# Antibody substitutions against a CdiA-CT RNase A domain

The target is a bacterial CdiA-CT RNase A domain-containing protein from Myxococcota, possibly a single domain of it.

Target sequence: MTGLLHPQVTLAEPAVRLPPGTREAPDGSFVSGRGLRDSTDFIAKELGRRGIATQQIGPYRIRGTEITRFVSEQNTTPWLAIHVLRAGGKTLIFFVARPKA

Starting antibody Fv, numbered sequentially along each chain: VH: EVQLQESGPSLVKPSQTLSLTCSVTGDSITKYYWSWIRKFPGNKLEYMGYISYNGNTNYHPSLKSRISITRDTSKNQYYLQLNSVTTEDTATYYCARMGFTYWGQGTSVTVSS VL: DIVLTQSPATLSVTPGDSVSLSCRASQSVESFLHWYQQKSHESPRLLIKYANRLLSGIPSRFSGSGSGTDFTLSINSVETEDFGMYFCQQDYDDPITFGGGTKLEIK

Predicted starting complex, target first:
Amino acid sequence: MTGLLHPQVTLAEPAVRLPPGTREAPDGSFVSGRGLRDSTDFIAKELGRRGIATQQIGPYRIRGTEITRFVSEQNTTPWLAIHVLRAGGKTLIFFVARPKA
Amino acid sequence: EVQLQESGPSLVKPSQTLSLTCSVTGDSITKYYWSWIRKFPGNKLEYMGYISYNGNTNYHPSLKSRISITRDTSKNQYYLQLNSVTTEDTATYYCARMGFTYWGQGTSVTVSS
Amino acid sequence: DIVLTQSPATLSVTPGDSVSLSCRASQSVESFLHWYQQKSHESPRLLIKYANRLLSGIPSRFSGSGSGTDFTLSINSVETEDFGMYFCQQDYDDPITFGGGTKLEIK
Repeated sequence: MTGLLHPQVTLAEPAVRLPPGTREAPDGSFVSGRGLRDSTDFIAKELGRRGIATQQIGPYRIRGTEITRFVSEQNTTPWLAIHVLRAGGKTLIFFVARPKA
Repeated sequence: EVQLQESGPSLVKPSQTLSLTCSVTGDSITKYYWSWIRKFPGNKLEYMGYISYNGNTNYHPSLKSRISITRDTSKNQYYLQLNSVTTEDTATYYCARMGFTYWGQGTSVTVSS
Repeated sequence: DIVLTQSPATLSVTPGDSVSLSCRASQSVESFLHWYQQKSHESPRLLIKYANRLLSGIPSRFSGSGSGTDFTLSINSVETEDFGMYFCQQDYDDPITFGGGTKLEIK
């Protein structure tokens, strides 16, 4: 988990950058210093620049939390999805891991 | 297999609009990201922009005032329009899927009076 | 814009020689640096992604190294089919940019 941001750059395609100033929280999520919309746009542009095929689902609200999901359409991503959400006054970015084979 | 092919005029006069078509087979343009890239005389490559699977666009800042990338999903085609061309727009124009593993063959465009 | 400077502009070699092509970025691109080959009258062909990841189907005599600002494409024992143009490209930040190219030619 702690290797998702920078060491994943060495894991090859499709590594993604996070908004500058993003920091990892103890639960493995990433806290963005940008608002929800700006963070979602950053991830969308990053995916586009790298040509990573995703299906964007949302924004939608669950129990007061607004979330957008970028669900991978490629077997080659190390993640199933990227979630960008607002909770507790913070903008969080969360990578959903693939199950082990 | 994904294939891309450019088409359009080979000669355009200065101040006119250059219009090119990219025809895509082997996958839908409602998936992925679809770009235009050009190679100038002297072998300089320039990324121009893309249109995404949902129709959103991203353009090179130096071209933003003159470029338009559009699509027709029913024909599985996407298009380049470049307004107010000059001789400096003479180049080979490529369409390519972002990730740059799939390219068209390229089409040569000369801008000359 | 991130400027990629390739050197040398032209590299003349005999088949069997080993060569290194340089790409230098005007600011760090981390590992978001990719290498392409383009032969006459062909489209660019992706060789290496993320500085050092060789694509499937590319001969093992090609390799890449570097990170940050200084990158190298190496060809161990050049073959006759390797002559052509070589470009680096970054997608670290917008806009995506390409290097000016190195022409690899027969001596």

Every structure and verdict here comes from computation, and none from an assay.

## The light-chain loops

Is light Y92R/D94E, in CDR-L3, expected to keep, gain or lose binding?

Result: Likely to gain binding, so this candidate becomes the incumbent. The pose shifts, and the salt bridge from light 94 moves from target R49 to K45. Light R92 keeps the backbone hydrogen bond to target R17 and adds another to R49, although it brings like charges together at R17. Light Y50 also gains a hydrogen bond to the backbone of target A15. The benefit may lie in the whole rearrangement.

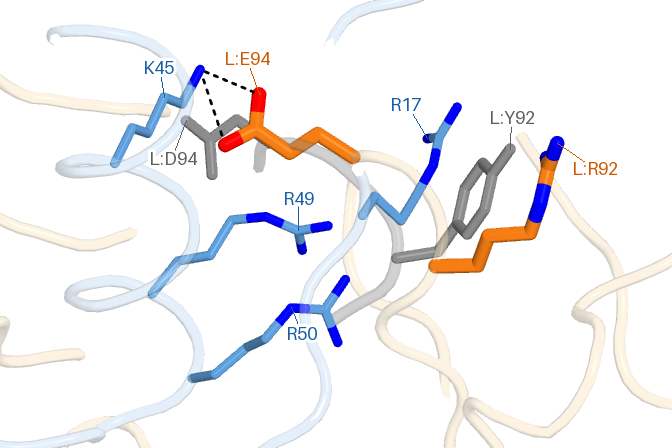
Light Y92R/D94E near target R17, K45, R49 and R50, with old side chains gray, new ones orange and target residues blue. Throughout, dashed lines are the polar contacts of just the one model drawn; only those that persist from model to model count as bonds in the text.

Is light R53E/E94F expected to enhance or reduce affinity?

Result: Expected to reduce it sharply, with no reliable pose. Light R53, in CDR-L2, grazes target L11 and E13, so a glutamate there could face repulsion. Phenylalanine at light 94 cannot replace the salt bridge to target K45. Either could be responsible.

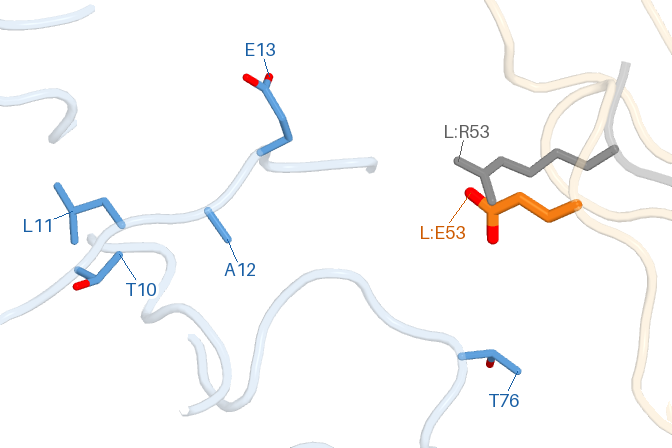
Light R53E near target L11, A12 and E13.

Would light Y50F/R53K, in CDR-L2, count as affinity maturation?

Result: No, predicted affinity erodes. Light F50 still rests against target A15 but lacks the hydroxyl to bond with its backbone. Light K53 keeps the positive charge yet makes no lasting contact. Both small losses may matter.

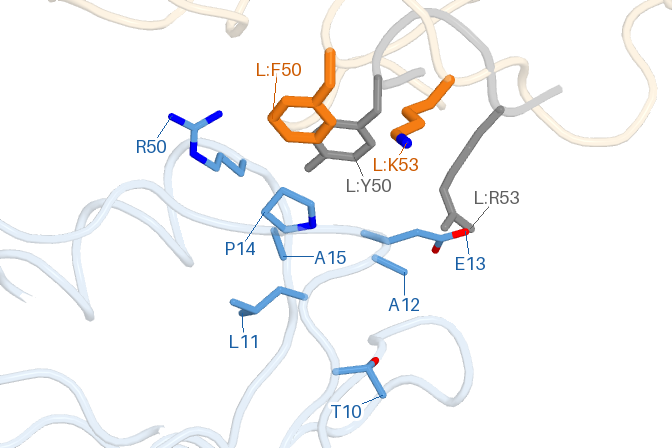
Light Y50F/R53K near target E13, P14 and A15.

## Around the target's basic helix

Should heavy Y50W/light D91E keep, gain or lose binding?

Result: Likely to lose a great deal, and the pose becomes uncertain. In the incumbent, light D91 in CDR-L3 forms a salt bridge with target R50 and backbone hydrogen bonds to R49 and R50. A longer acid may not fit that arrangement. Tryptophan could also crowd heavy 50 in CDR-H2, where tyrosine only brushes target K45 and R49.

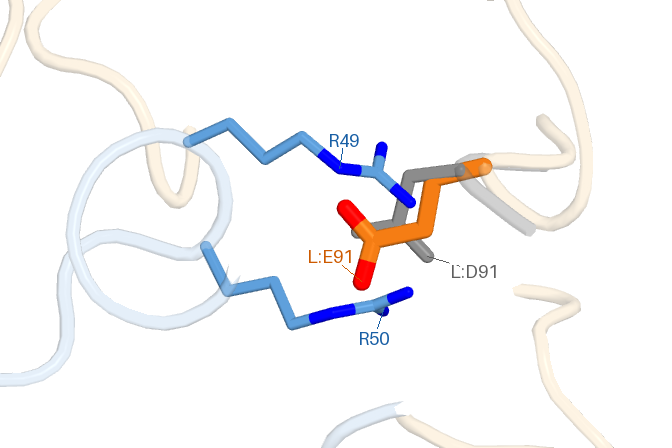
Light D91E near target R49 and R50, with the candidate laid onto the incumbent's pose.

Do we expect heavy Y50R/light E94Q to be enhancing or reducing?

Result: Expected to be strongly reducing, again without a dependable pose. Glutamine removes the charge that pairs with target K45, while arginine adds a positive charge near K45 and R49. Both plausibly suit this basic helix poorly.

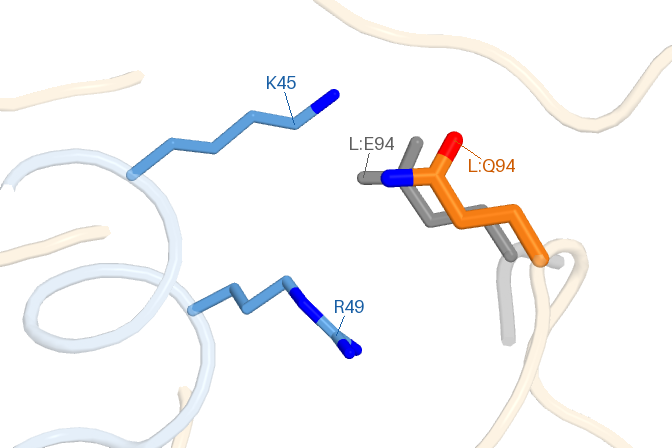
Light E94Q near target K45 and R49, with the candidate laid onto the incumbent's pose.

## CDR-L1 and its neighbors

Would heavy Y50S with light E30P/F32W mature affinity?

Result: No, predicted affinity falls steeply. Light W32 adds target A15 to the V16, R17 and R50 that phenylalanine covers, while heavy S50 and light P30 make no stable contact. Despite new contacts with target E13 and T76, the hydrogen bonds from light Y50 to target A15 and light D91 to target R49 disappear. The larger ring may displace its neighbors, though its effect is not isolated.

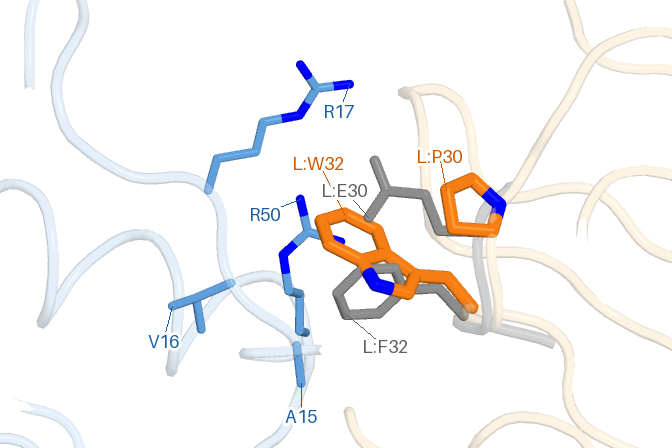
Light E30P/F32W near target A15, V16, R17 and R50, with the incumbent laid onto the new pose.

Is light S31F/Y50K likely to keep, gain or lose binding?

Result: Likely to lose binding. Neither residue at light 31 engages the target. Lysine at light 50 gives up the tyrosine's packing and hydrogen bond at target A15, and light R92 loses its backbone bond to target R49. Losing the tyrosine seems the likelier cause.

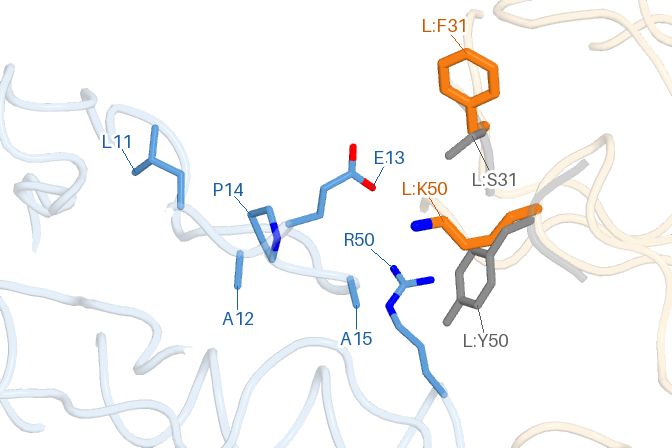
Light S31F/Y50K near target E13, P14, A15 and R50.

Should light R53G/D93W enhance or reduce affinity?

Result: Expected to reduce it. Light D93, in CDR-L3, forms a salt bridge with target R17, whereas tryptophan merely grazes R49. Glycine removes the slight contact with target L11 and E13, and light R92 again loses its bond to target R49. Hydrophobic bulk seems a poor exchange for a charge pair.

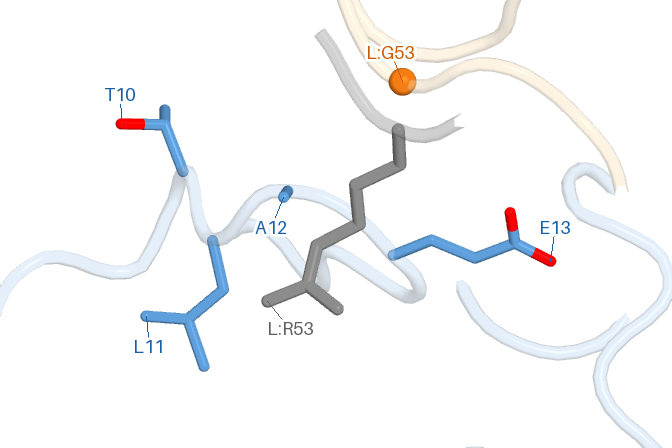
Light R53G near target L11, A12 and E13.

## The heavy-chain loops and their light-chain partners

Would heavy K31R/Y33F with light R92Y be affinity-maturing?

Result: Yes, predicted affinity matures, and this is the new incumbent. In CDR-H1, heavy R31 forms a salt bridge with target E73 where lysine had no lasting contact, and heavy F33 preserves the packing on target G48 and R49. Light Y92 keeps both backbone bonds while removing the like charge beside target R17. The new bridge and the relieved repulsion may both help.

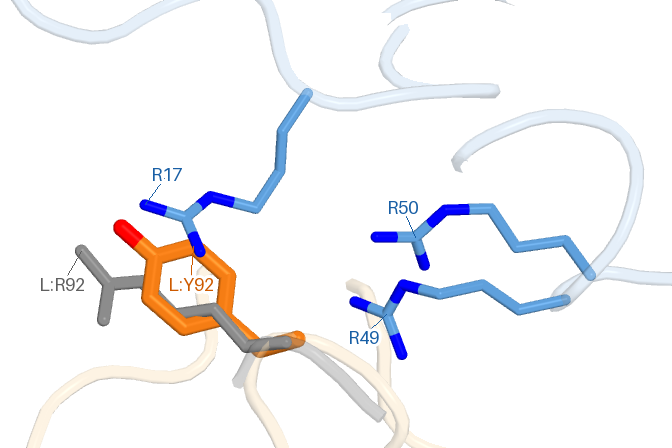
Light R92Y near target R17, R49 and R50.

Will heavy Y53D/G99N, as modelled, keep, gain or lose binding?

Result: Likely to lose heavily. In CDR-H2, heavy D53 gives up a faint contact with target A44. In CDR-H3, heavy N99 presses on target R50 where glycine only skimmed R49, R50 and G51. The hydrogen bonds from light Y50 to target A15 and light Y92 to target R49 vanish, suggesting that there is little room for the added side chain.

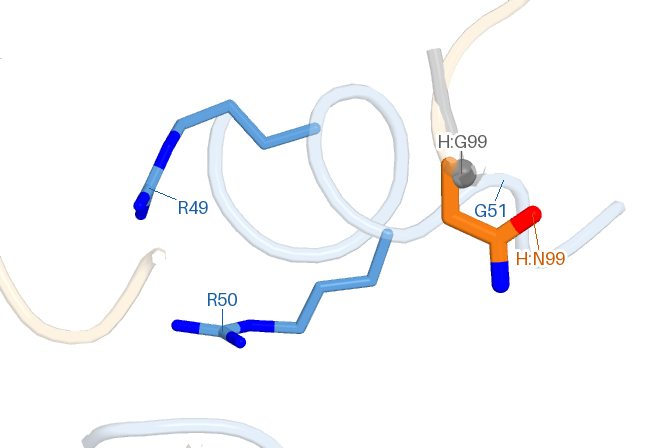
Heavy G99N near target R49, R50 and G51, with the incumbent laid onto the new pose.

Is heavy Y32M with light E30Y/E94D expected to be enhancing or reducing?

Result: Expected to be neither, so the incumbent stays. Heavy M32, in CDR-H1, adds target G51 to its packing on A53. Light Y30, where glutamate made no stable contact, bonds to target H6 and lies against H6 and V9. Light D94 pairs with both target K45 and R49. These gains may be offset by the loss of the same two hydrogen bonds, from light Y50 and Y92.

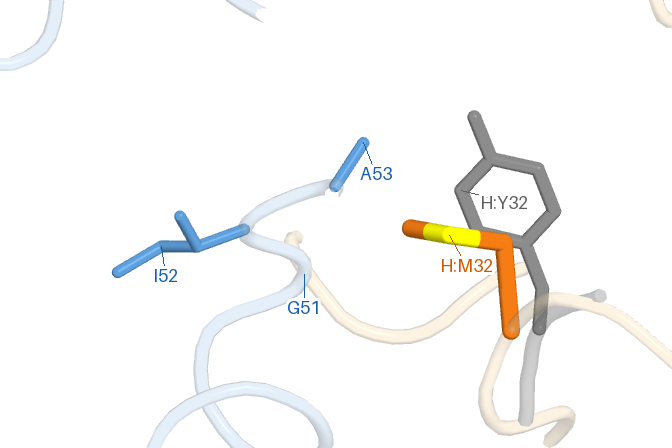
Heavy Y32M near target G51, I52 and A53.

Would heavy Y50S/light F32L count as maturation?

Result: No, predicted affinity erodes severely, and no trustworthy pose emerges. Leucine may be unable to replace the flat ring spanning target A15, V16, R17 and R50. However, every candidate replacing heavy Y50 has fared much worse, so that tyrosine may matter more than its faint contacts suggest.

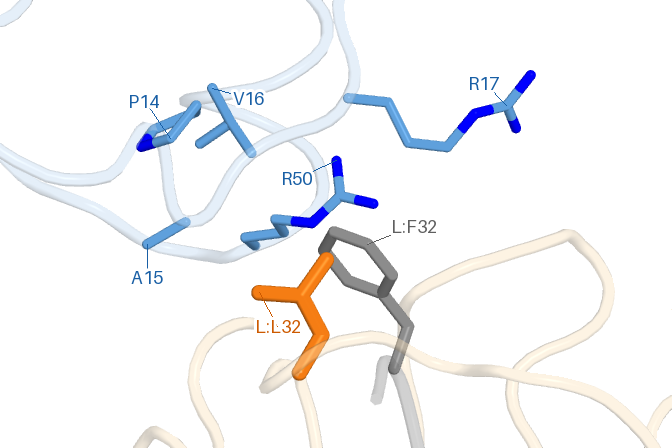
Light F32L near target A15, V16, R17 and R50.

Is heavy Y32M/light N52S expected to keep, gain or lose binding?

Result: Likely to keep it about level, leaving the incumbent in place. Methionine again touches target G51 and A53, and light 52 in CDR-L2 stays out of contact. Light Y50 gains packing on target E13 and P14, without an evident benefit.

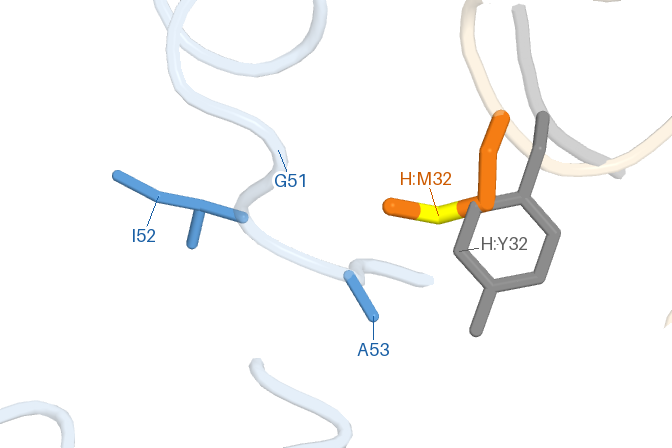
Heavy Y32M near target G51, I52 and A53.

Do we expect heavy Y32M/Y53N to enhance or reduce affinity?

Result: Expected to enhance it, and this candidate becomes the incumbent. Heavy M32 packs as before, while heavy N53 drops the tyrosine's slight touch on target A44. The level outcomes of the other heavy Y32M candidates point toward Y53N or the pairing, but the contacts do not explain the gain.

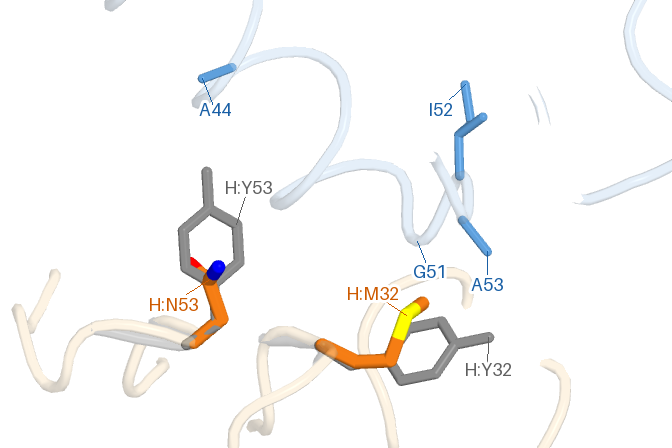
Heavy Y32M/Y53N near target A44, G51, I52 and A53.

Would heavy R31A/M98L with light Y92H mature affinity?

Result: No, predicted affinity declines. Alanine forfeits the salt bridge to target E73, while leucine in CDR-H3 retains methionine's packing on target R49. Light H92 holds onto target R17 but loses the backbone bond to R49. New contacts with that arginine from heavy Y50 and light E94 apparently do not compensate.

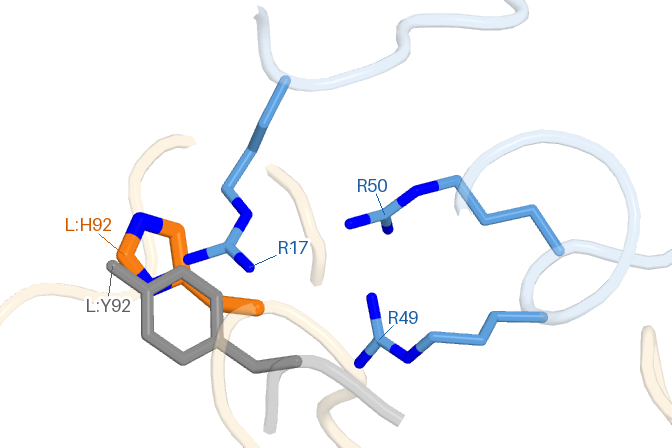
Light Y92H near target R17, R49 and R50.

Should heavy F33L/light Y92W keep, gain or lose binding?

Result: Likely to lose substantially. Heavy L33 still touches target G48 but no longer reaches R49. Light W92 keeps its contacts with target R17 but loses the backbone bond to R49. Loosening that arginine from both chains plausibly explains the drop.

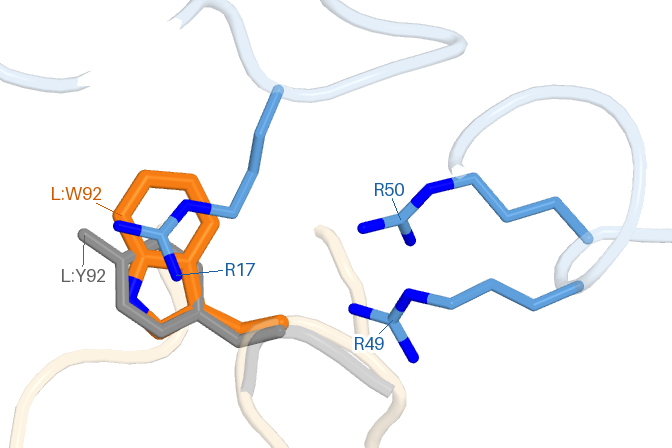
Light Y92W near target R17, R49 and R50.

## The whole interface

The best design carries heavy K31R/Y32M/Y33F/Y53N and light D94E. It has a confidently modelled interface and is predicted to bind far better than the start.

Its sequence: VH: EVQLQESGPSLVKPSQTLSLTCSVTGDSITRMFWSWIRKFPGNKLEYMGYISNNGNTNYHPSLKSRISITRDTSKNQYYLQLNSVTTEDTATYYCARMGFTYWGQGTSVTVSS VL: DIVLTQSPATLSVTPGDSVSLSCRASQSVESFLHWYQQKSHESPRLLIKYANRLLSGIPSRFSGSGSGTDFTLSINSVETEDFGMYFCQQDYDEPITFGGGTKLEIK

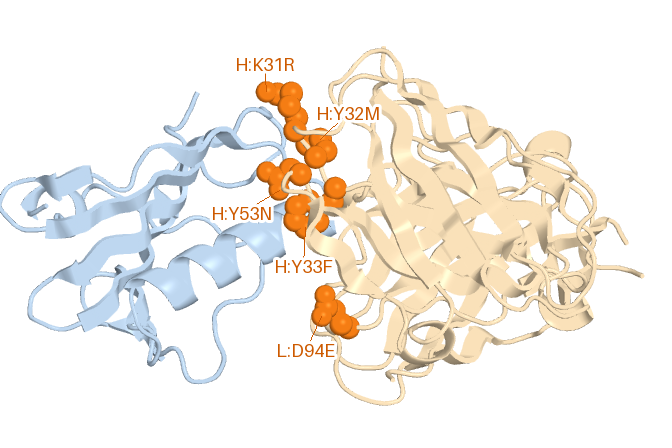
The final complex, with the target pale blue, the antibody pale orange and side chains that differ from the start as orange spheres.

Because substitutions always come in groups, preferences at single positions remain inferences. The predictions favor an acidic CDR-L3 facing the target's basic residues: light D91 for R50, D93 for R17 and E94 for K45. They favor arginines opposite the target's acids, heavy R31 for E73 and light R53 for E13.

Target R49 is central, held by packing from heavy F33 and M98 and by backbone bonds involving light D91 and Y92. Light F32 and Y50 supply rings for the target's A15 to R17 loop, the tyrosine adding a hydrogen bond. Heavy M32 covers target G51 and A53, and is best paired with heavy N53.

The predictions argue against removing the CDR-L3 charges, lengthening light D91, adding bulk at heavy G99, or replacing heavy Y50 or light F32, Y50 or Y92. They also discourage trading the ring at heavy 33 for leucine. Extra contacts bring no predicted gain here when they cost the hydrogen bonds to target A15 and R49.